# Mutations in an antibody Fv directed at UniProt Q9YH85

The surface that the binder covers on its target, the protein with UniProt accession Q9YH85, is built from several strands and their adjoining loops. It presents a mixture of aromatic, aliphatic, polar and charged side chains.

Target sequence: ASCIVSGYGHYLTFDGFSFDFQSSCALVLCTTIHGACERSDTFPTFTVTVTAKNEDRDTSLACVVKQVEVEVFNYYIVIHRAYKYTVMINNERLYLPLKLGQGKVNIFAFGFHIVVETDFGLKVVYDWKTFLSVTIPRSFQNLTYGLCGRYNGNPDDDLVAAGGTPRFGVTDFVQSWAKRDTFCR

Starting Fv: VH: QVQLVQSGAEVKKPGSSVKVSCKASGGTFSDYFMSWVRQAPGQGLEWIGGIIPIFDTANYNAKFQGRVTITVDKSTTTAYMELSSLRSEDTAVYFCARESGDEYYYGMDVWGQGTTVTVSS VL: DIQMTQSPSSLSASVGDRVTITCKASQSIYSYVAWYQQKPGKAPKFLIYAASSLQSGVPDRFSGSGSGTDFTLTISSLQPEDFATYFCQQSYDSPYTFGQGTKLEIK

The two are predicted to dock like this:
């Protein structure tokens, strides 16, 4: 299943629920880490985070994806639109293509997109502008949280806030998945 | 072994639409970046847009925005390009081409044979 | 849009000559350049990717070089089958754009 972020702050969850929200905060799209502990006895753990920005000077684009972060295995991968075709990995900037951990993570250009693939089926695709897609295999059903929802076939429960509490309203849901490291709305 | 086979030549009147097909065989169709490129008589190459079939999301050259629709049918491994409101300057050969995600080539390594579209008043 | 300016627009050369075609991008595109050969009535044929990497099946008399904004396609010893039009293309950003082409005539 795929979760999509597109221009103008449009989100489509794994279960087909769509919502609109504009925020400059770093937002957790999809994570298998919920609470304080990692669990990887059966499946690898990961987190995908998106940061958007409103570009007032571009009349064709109201909101862009500025940055994508992928945390997987022992890698912290940061993709920033200002540094096309490079990534930060554990605080070191590297040029594409990259093969990490003997193929556990592959990062490469495809068309005018960047692709991050893992050996367990996580796939992150970003066009350096307004489109971001996160694809996970069916084996992650009921194992994910974040703005992309629960991946359980039920779009009605996709709005689970951080901390596991169901929420009314898109605003509370999105804000609960915001990282609080920076001043943002 | 990857092949792209396009639909046949079309003659159209101004103001009408044309839909060109591009059937792929070989390879993993869902992983292609499928582009449409045209070439007017005696002219260079012009990228119209492209699509990645697994995401079913098209990207367009702004020059054609509003007149072009690129779609795929994954069950038949066929890409389509529809250009509307045709004008005489749309007379061209229309190519489909793919970029493979499997091999990291950074270019269009397989091309269809081309479809001639003639717009005559 | 990134402009790709190709020179010369046409070129006459003899079999055995060394031929150089240049392509200049309007901004840095690093090495995200491809080169194509197109014969009359045919689809373009992929020659060079990533500015300098030769596609499988392409004769080694073809080579590419450059990075940043300035790129070159070289044919080291021209053969009769090399009569064609050559295009550069940037693959750095949407929309993809091509140079206007260089028509190579063998005389």
């Amino acid at each position: 299943a795929s979760c999509i972020v597109s221009g103008y702050g449009h989100y489509l969850t794994f279960d087909g629920f769509s919502f609109d929200f504009q925020s400059s905060c770093a937002l957790v799209l999809c994570t298998t880490i919920h609470g304080a502990c990692e669990r990887s006895d059966t499946f690898p753990t990961f987190t995908v985070t998106v940061t958007a920005k409103n570009e007032d000077r571009d009349t064709s684009l109201a909101c862009v994806v500025k940055q994508v972060e992928v945390e997987v295995f022992n890698y912290y991968i940061v993709i920033h639109r200002a540094y096309k075709y490079t990534v930060m990995i554990n605080n070191e900037r590297l040029y594409l293509p990259l093969k990490l951990g003997q193929g556990k993570v592959n990062i490469f250009a495809f068309g005018f997109h960047i692709v991050v693939e893992t050996d367990f089926g996580l796939k992150v695709v970003y066009d350096w502008k307004t489109f971001l897609s996160v694809t996970i295999p069916r084996s992650f059903q009921n194992l994910t949280y974040g703005l992309c929802g629960r991946y359980n076939g039920n779009p009605d429960d996709d709005l689970v806030a951080a901390g596991g509490t169901p929420r009314f309203g898109v605003t509370d849901f999105v804000q609960s998945w915001a990282k609080r490291d920076t001043f943002c709305r | 072994q990857v092949q792209l086979v396009q639909s046949g030549a079309e003659v159209k009147k101004p103001g009408s639409s044309v839909k060109v097909s591009c059937k792929a065989s070989g390879g993993t169709f869902s992983d292609y970046f499928m582009s449409w490129v045209r070439q007017a008589p005696g002219q260079g190459l012009e990228w119209i847009g492209g699509i990645i079939p697994i995401f079913d999301t098209a990207n367009y050259n702004a020059k054609f925005q509003g007149r072009v629709t690129i779609t795929v049918d994954k069950s038949t491994t066929t890409a389509y390009m529809e250009l509307s409101s045709l004008r005489s300057e749309d007379t061209a050969v229309y190519f489909c081409a793919r970029e493979s995600g499997d091999e990291y080539y950074y270019g269009m390594d397989v091309w269809g044979q081309g479809t001639t579209v003639t717009v005559s008043s | 849009d990134i402009q790709m300016t190709q020179s010369p627009s046409s070129l006459s050369a003899s079999v055995g000559d060394r031929v150089t075609i240049t392509c200049k991008a309007s901004q840095s595109i690093y090495s995200y350049v491809a080169w194509y050969q197109q014969k009359p009535g045919k689809a373009p044929k992929f020659l060079i990717y990533a500015a300098s990497s030769l596609q499988s099946g392409v004769p080694d008399r073809f080579s590419g070089s450059g990075s940043g904004t300035d790129f070159t396609l070289t044919i080291s010893s021209l053969q009769p089958e090399d009569f064609a039009t050559y295009f550069c293309q940037q693959s750095y950003d949407s929309p993809y754009t091509f140079g206007q082409g260089t028509k190579l005539e063998i005389k």

All structures and binding effects described here are computed, and none is measured. Binder residues carry the prefix VH or VL, and unprefixed residues belong to the target. Numbering is sequential along each chain and follows no antibody scheme. Each mutant is made from and compared with the current lead, initially the starting Fv.

## VL Y32M

Under VL Y32M, predicted affinity does not move from its poor starting level. A flexible thioether replaces an aromatic ring in CDR-L1, but neither Fv can be placed reliably on the target. The mutation is not kept.

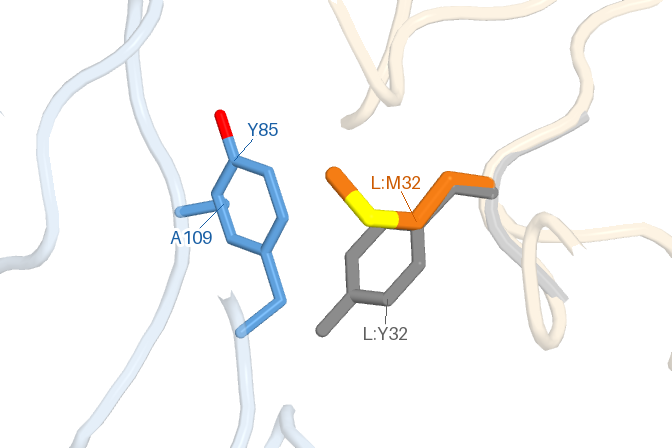
VL Y32M with target Y85 and A109, the old binder overlaid on the new pose, showing the old side chain in gray, the new in orange and target residues in blue. Throughout, dashed lines are the polar contacts of just the one model drawn; the text follows the consensus of the predictions, so the two can differ.

## VH D31S/VL S91H

The predicted consequence of VH D31S/VL S91H is equally poor binding. Removing a charge from CDR-H1 and enlarging a CDR-L3 side chain yields no defined binding mode, and the starting Fv remains the current lead.

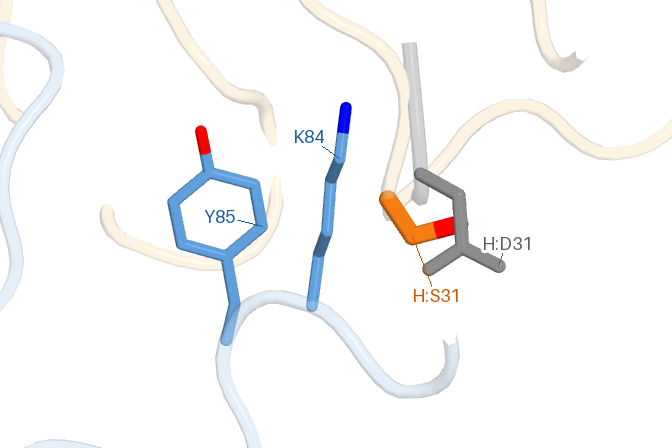
VH D31S with target K84 and Y85, the old binder overlaid on the new pose.

## VH D102R

Assuming the binder acquires VH D102R, the modelled complex is no more stable than before. The charge reversal in CDR-H3 leaves the placement uncertain, with no contacts to interpret. This mutant nevertheless becomes the current lead.

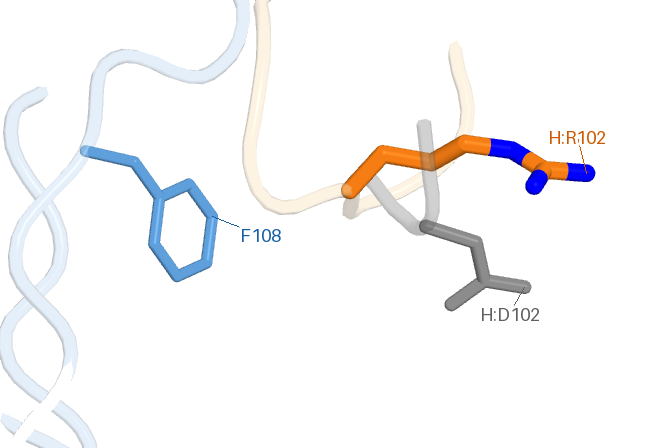
VH D102R with target F108.

## VH D31S/S35H/R102D

VH D31S/S35H/R102D is neutral for predicted binding, which stays poor. CDR-H1 loses an acid and gains an imidazole, while CDR-H3 regains its original aspartate. No dependable interface emerges, and the mutant is set aside.

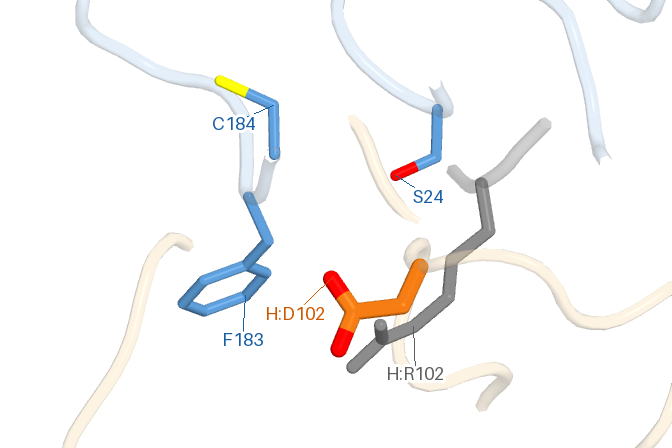
VH R102D with target S24, F183 and C184, the old binder overlaid on the new pose.

## VH D31S/F33L/R102D

VH D31S/F33L/R102D probably makes no difference to computed binding. Here the serine and restored aspartate accompany an aromatic-to-aliphatic exchange in CDR-H1. The orientation of the Fv is still unresolved, and the current lead stands.

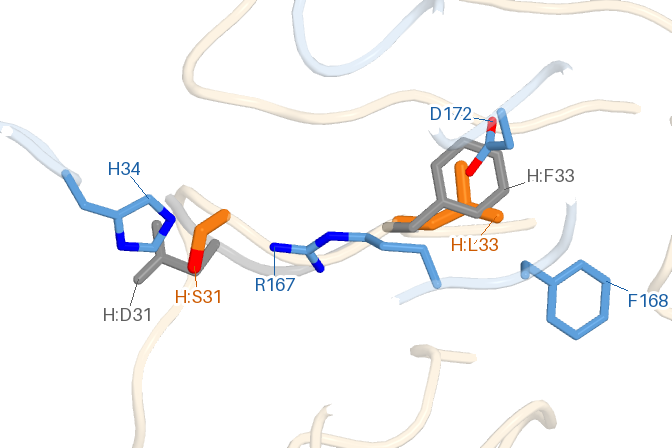
VH D31S/F33L with target H34, R167, F168 and D172, the old binder overlaid on the new pose.

## VH D31S/E99D/R102D

The VH D31S/E99D/R102D mutant is expected to keep the poor affinity of the current lead. Shortening a CDR-H3 acid by one methylene, alongside the other two mutations, produces no credible complex. None is carried forward.

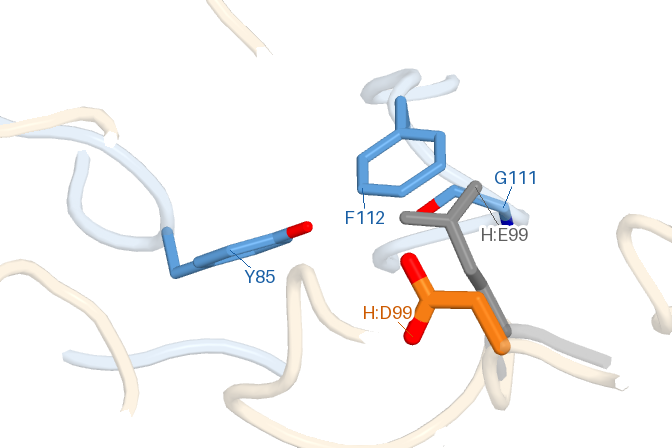
VH E99D with target Y85, G111 and F112, the old binder overlaid on the new pose.

## VH D31S/R102D/VL A50D

Under VH D31S/R102D/VL A50D, predicted affinity stays just as low. This combination adds a negative charge to CDR-L2, but the Fv does not settle on a site, and the current lead is unchanged.

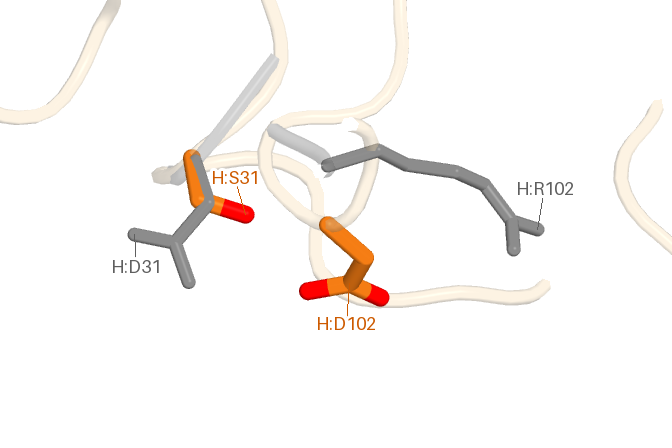
VH D31S/R102D, the old binder overlaid on the new pose, with no target residue near enough to draw.

## VH E103V/VL Y30L

The predicted consequence of VH E103V/VL Y30L is greatly strengthened binding. The Fv now adopts a defined pose, in which VL L30 of CDR-L1 rests against target Y95. VH V103, in CDR-H3, makes no persistent contact.

Leucine may fit this aromatic surface better than the bulkier tyrosine, and removing the glutamate may alter the shape of CDR-H3 or lower the cost of shedding water. Because the mutations arrive together, neither can be credited alone. Both enter the current lead.

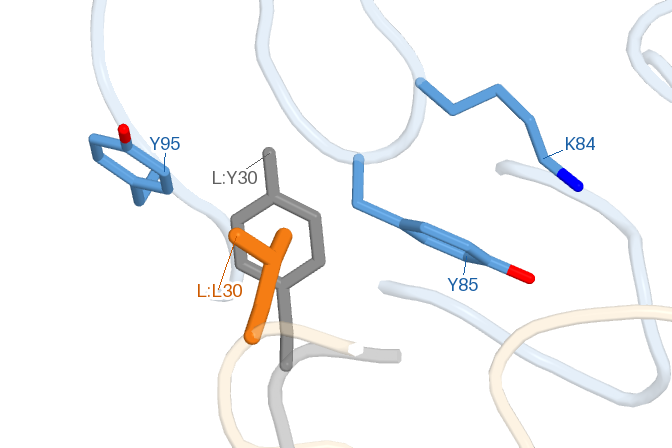
VL Y30L with target K84, Y85 and Y95.

## VL L30D/S94N

With VL L30D/S94N, the complex is predicted to be far less stable. In the current lead, VL L30 touches target Y95 and VL S94, in CDR-L3, lies against F112, whereas the mutant has no reliable placement. A carboxylate is plausibly a poor substitute for leucine against an aromatic ring, although this pair does not isolate that effect. The mutant is discarded.

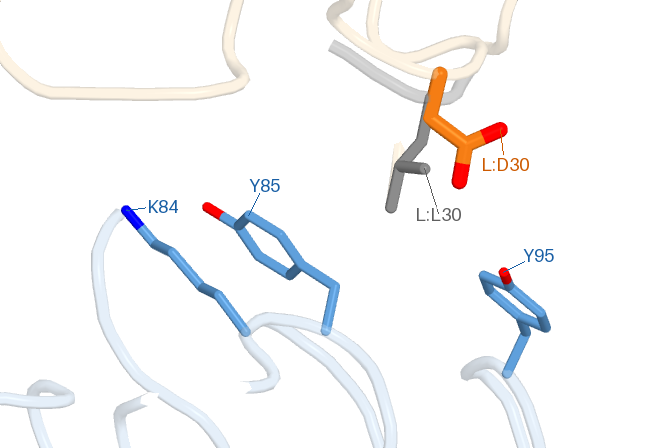
VL L30D with target K84, Y85 and Y95.

## VH F55Y

VH F55Y is roughly neutral for predicted binding. The CDR-H2 ring keeps its contacts with target V125 and F131 and exchanges S133 for H113, which VH I52 ceases to touch. Elsewhere, VH Y104 gains packing and a hydrogen bond with N106, and VL L30 reaches Y85. The hydroxyl appears to be accommodated without net benefit, and phenylalanine stays.

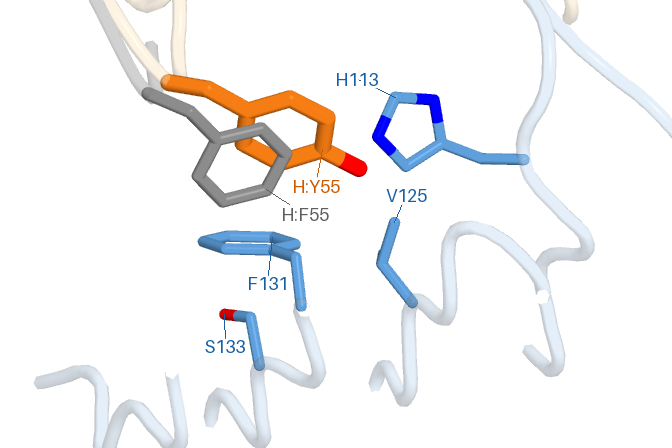
VH F55Y with target H113, V125, F131 and S133.

## VL S91L

VL S91L is predicted to impair binding severely. The CDR-L3 serine only grazes target Y85, yet with leucine the Fv loses its defined pose. So slight a contact does not explain the loss, though the larger side chain may crowd neighbouring binder loops. Serine is retained.

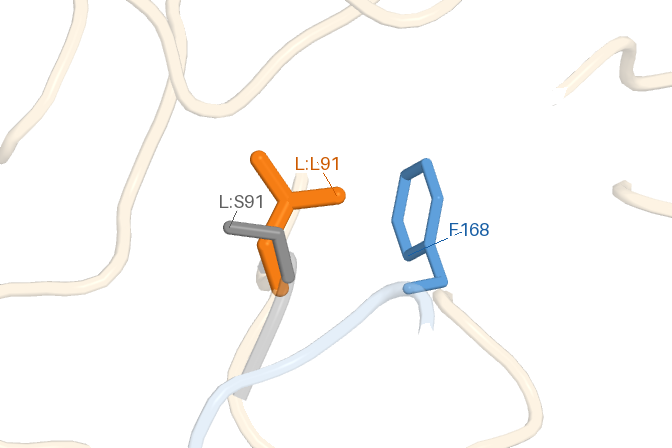
VL S91L with target F168, the old binder overlaid on the new pose.

## VH T57Y/Y105S

The VH T57Y/Y105S mutant is expected to gain affinity for the target. VH T57 in CDR-H2 has no lasting contact, whereas the tyrosine packs against target F131 and hydrogen-bonds to D127. Neither residue at VH position 105, in CDR-H3, engages the target steadily. Elsewhere, VL D93 gains a salt bridge to K129.

The longer reach of the aromatic side chain offers a plausible explanation, but an indirect contribution from VH Y105S cannot be excluded. Both mutations join the current lead.

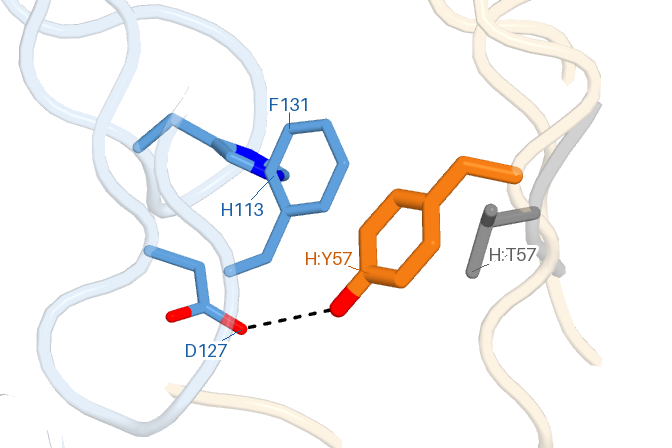
VH T57Y with target H113, D127 and F131.

## VH N59S/Y104N/VL S94M

Under VH N59S/Y104N/VL S94M, computed affinity scarcely moves. VH position 59 in CDR-H2 and VL position 94 touch target F112 both before and after. In CDR-H3, the packing of VH Y104 against F108 gives way to an asparagine that contacts P97 and hydrogen-bonds to the A109 backbone.

Meanwhile, VH F55 loses F131 and S133, and VH Y57 loses its bond to D127. Gains and losses may offset each other, and the mutant is not adopted.

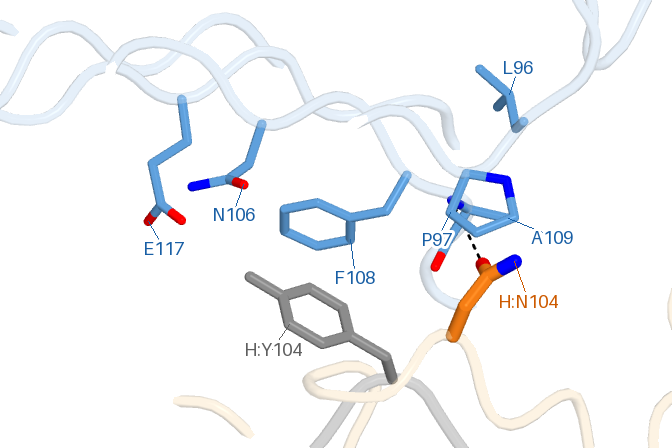
VH Y104N with target L96, P97, N106, F108, A109 and E117.

## VH F55L/VL S94N

The predicted consequence of VH F55L/VL S94N is essentially preserved binding. Like phenylalanine, VH L55 covers target V125, F131 and S133, suggesting that hydrophobic bulk suffices here. VH Y57 adds a contact with H113 and VH Y106 one with P97, while VH E99 loses its hydrogen bond to the G111 backbone.

VL N94 still touches F112. Its tolerance here points to VL L30D as the likelier cause of the earlier loss, although the backgrounds differ. The current lead stands.

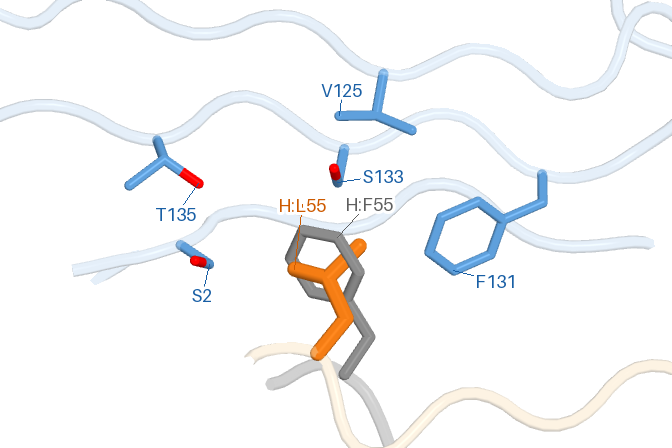
VH F55L with target S2, V125, F131, S133 and T135.

## VH F55L/S105P

Assuming the binder acquires VH F55L/S105P, the modelled complex is about as stable as before. Leucine again preserves the contacts of phenylalanine, and proline, like serine, has no steady partner on the target.

VH Y104 gains P97, while VH R102 approaches the like-charged K123. The VH Y57 bond to D127 disappears, as does packing between VH F33 and G111 and between VL Y32 and A109. These shifts have little net effect, and neither mutation is kept.

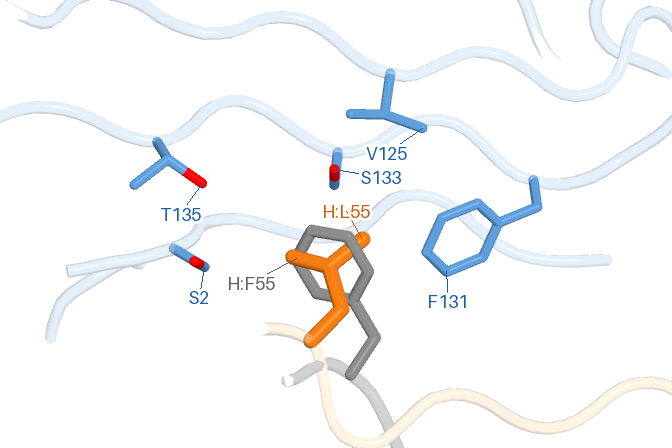
VH F55L with target S2, V125, F131, S133 and T135.

## VH T57Y/D102R/E103V/Y105S/VL Y30L

The best design overall is the lead established by VH T57Y/Y105S, which also inherits VH D102R/E103V/VL Y30L. It is predicted to bind far better than the starting Fv, and its interface is modelled with moderate confidence.

Final Fv: VH: QVQLVQSGAEVKKPGSSVKVSCKASGGTFSDYFMSWVRQAPGQGLEWIGGIIPIFDYANYNAKFQGRVTITVDKSTTTAYMELSSLRSEDTAVYFCARESGRVYSYGMDVWGQGTTVTVSS VL: DIQMTQSPSSLSASVGDRVTITCKASQSILSYVAWYQQKPGKAPKFLIYAASSLQSGVPDRFSGSGSGTDFTLTISSLQPEDFATYFCQQSYDSPYTFGQGTKLEIK

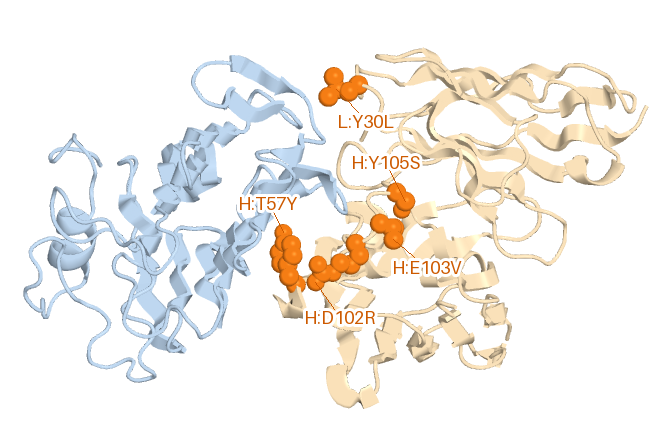
The whole final complex, with the target in pale blue, the binder in pale orange and side chains that differ from the start as orange spheres.

## What the predictions favor

The predictions favor a largely aromatic surface around target residues 108 to 113. F112 is surrounded by VH F33, W47 and N59 and by VL S94 and Y96, while VH Y104, Y106 and I52 meet F108, A109 and H113, respectively.

At the neighbouring patch around V125 and F131, VH position 55 suits a sizeable hydrophobic side chain, with phenylalanine, tyrosine and leucine faring similarly. Tyrosine at VH position 57, introduced together with VH S105, extends this coverage. Its hydrogen bond to D127 appears dispensable, since mutants lacking it do about as well.

On the light-chain side, the favored arrangement sets VL L30 against Y85 and Y95, VL Y32 and Y92 against Y85, and the acidic VL D93 beside K84 and K129. The leucine is best kept with VH V103, as their contributions are never separated. VL position 94 and VH position 105 appear permissive. The changes to avoid are a bulky residue such as leucine in place of VL S91 and, with less certainty, an acid at VL position 30.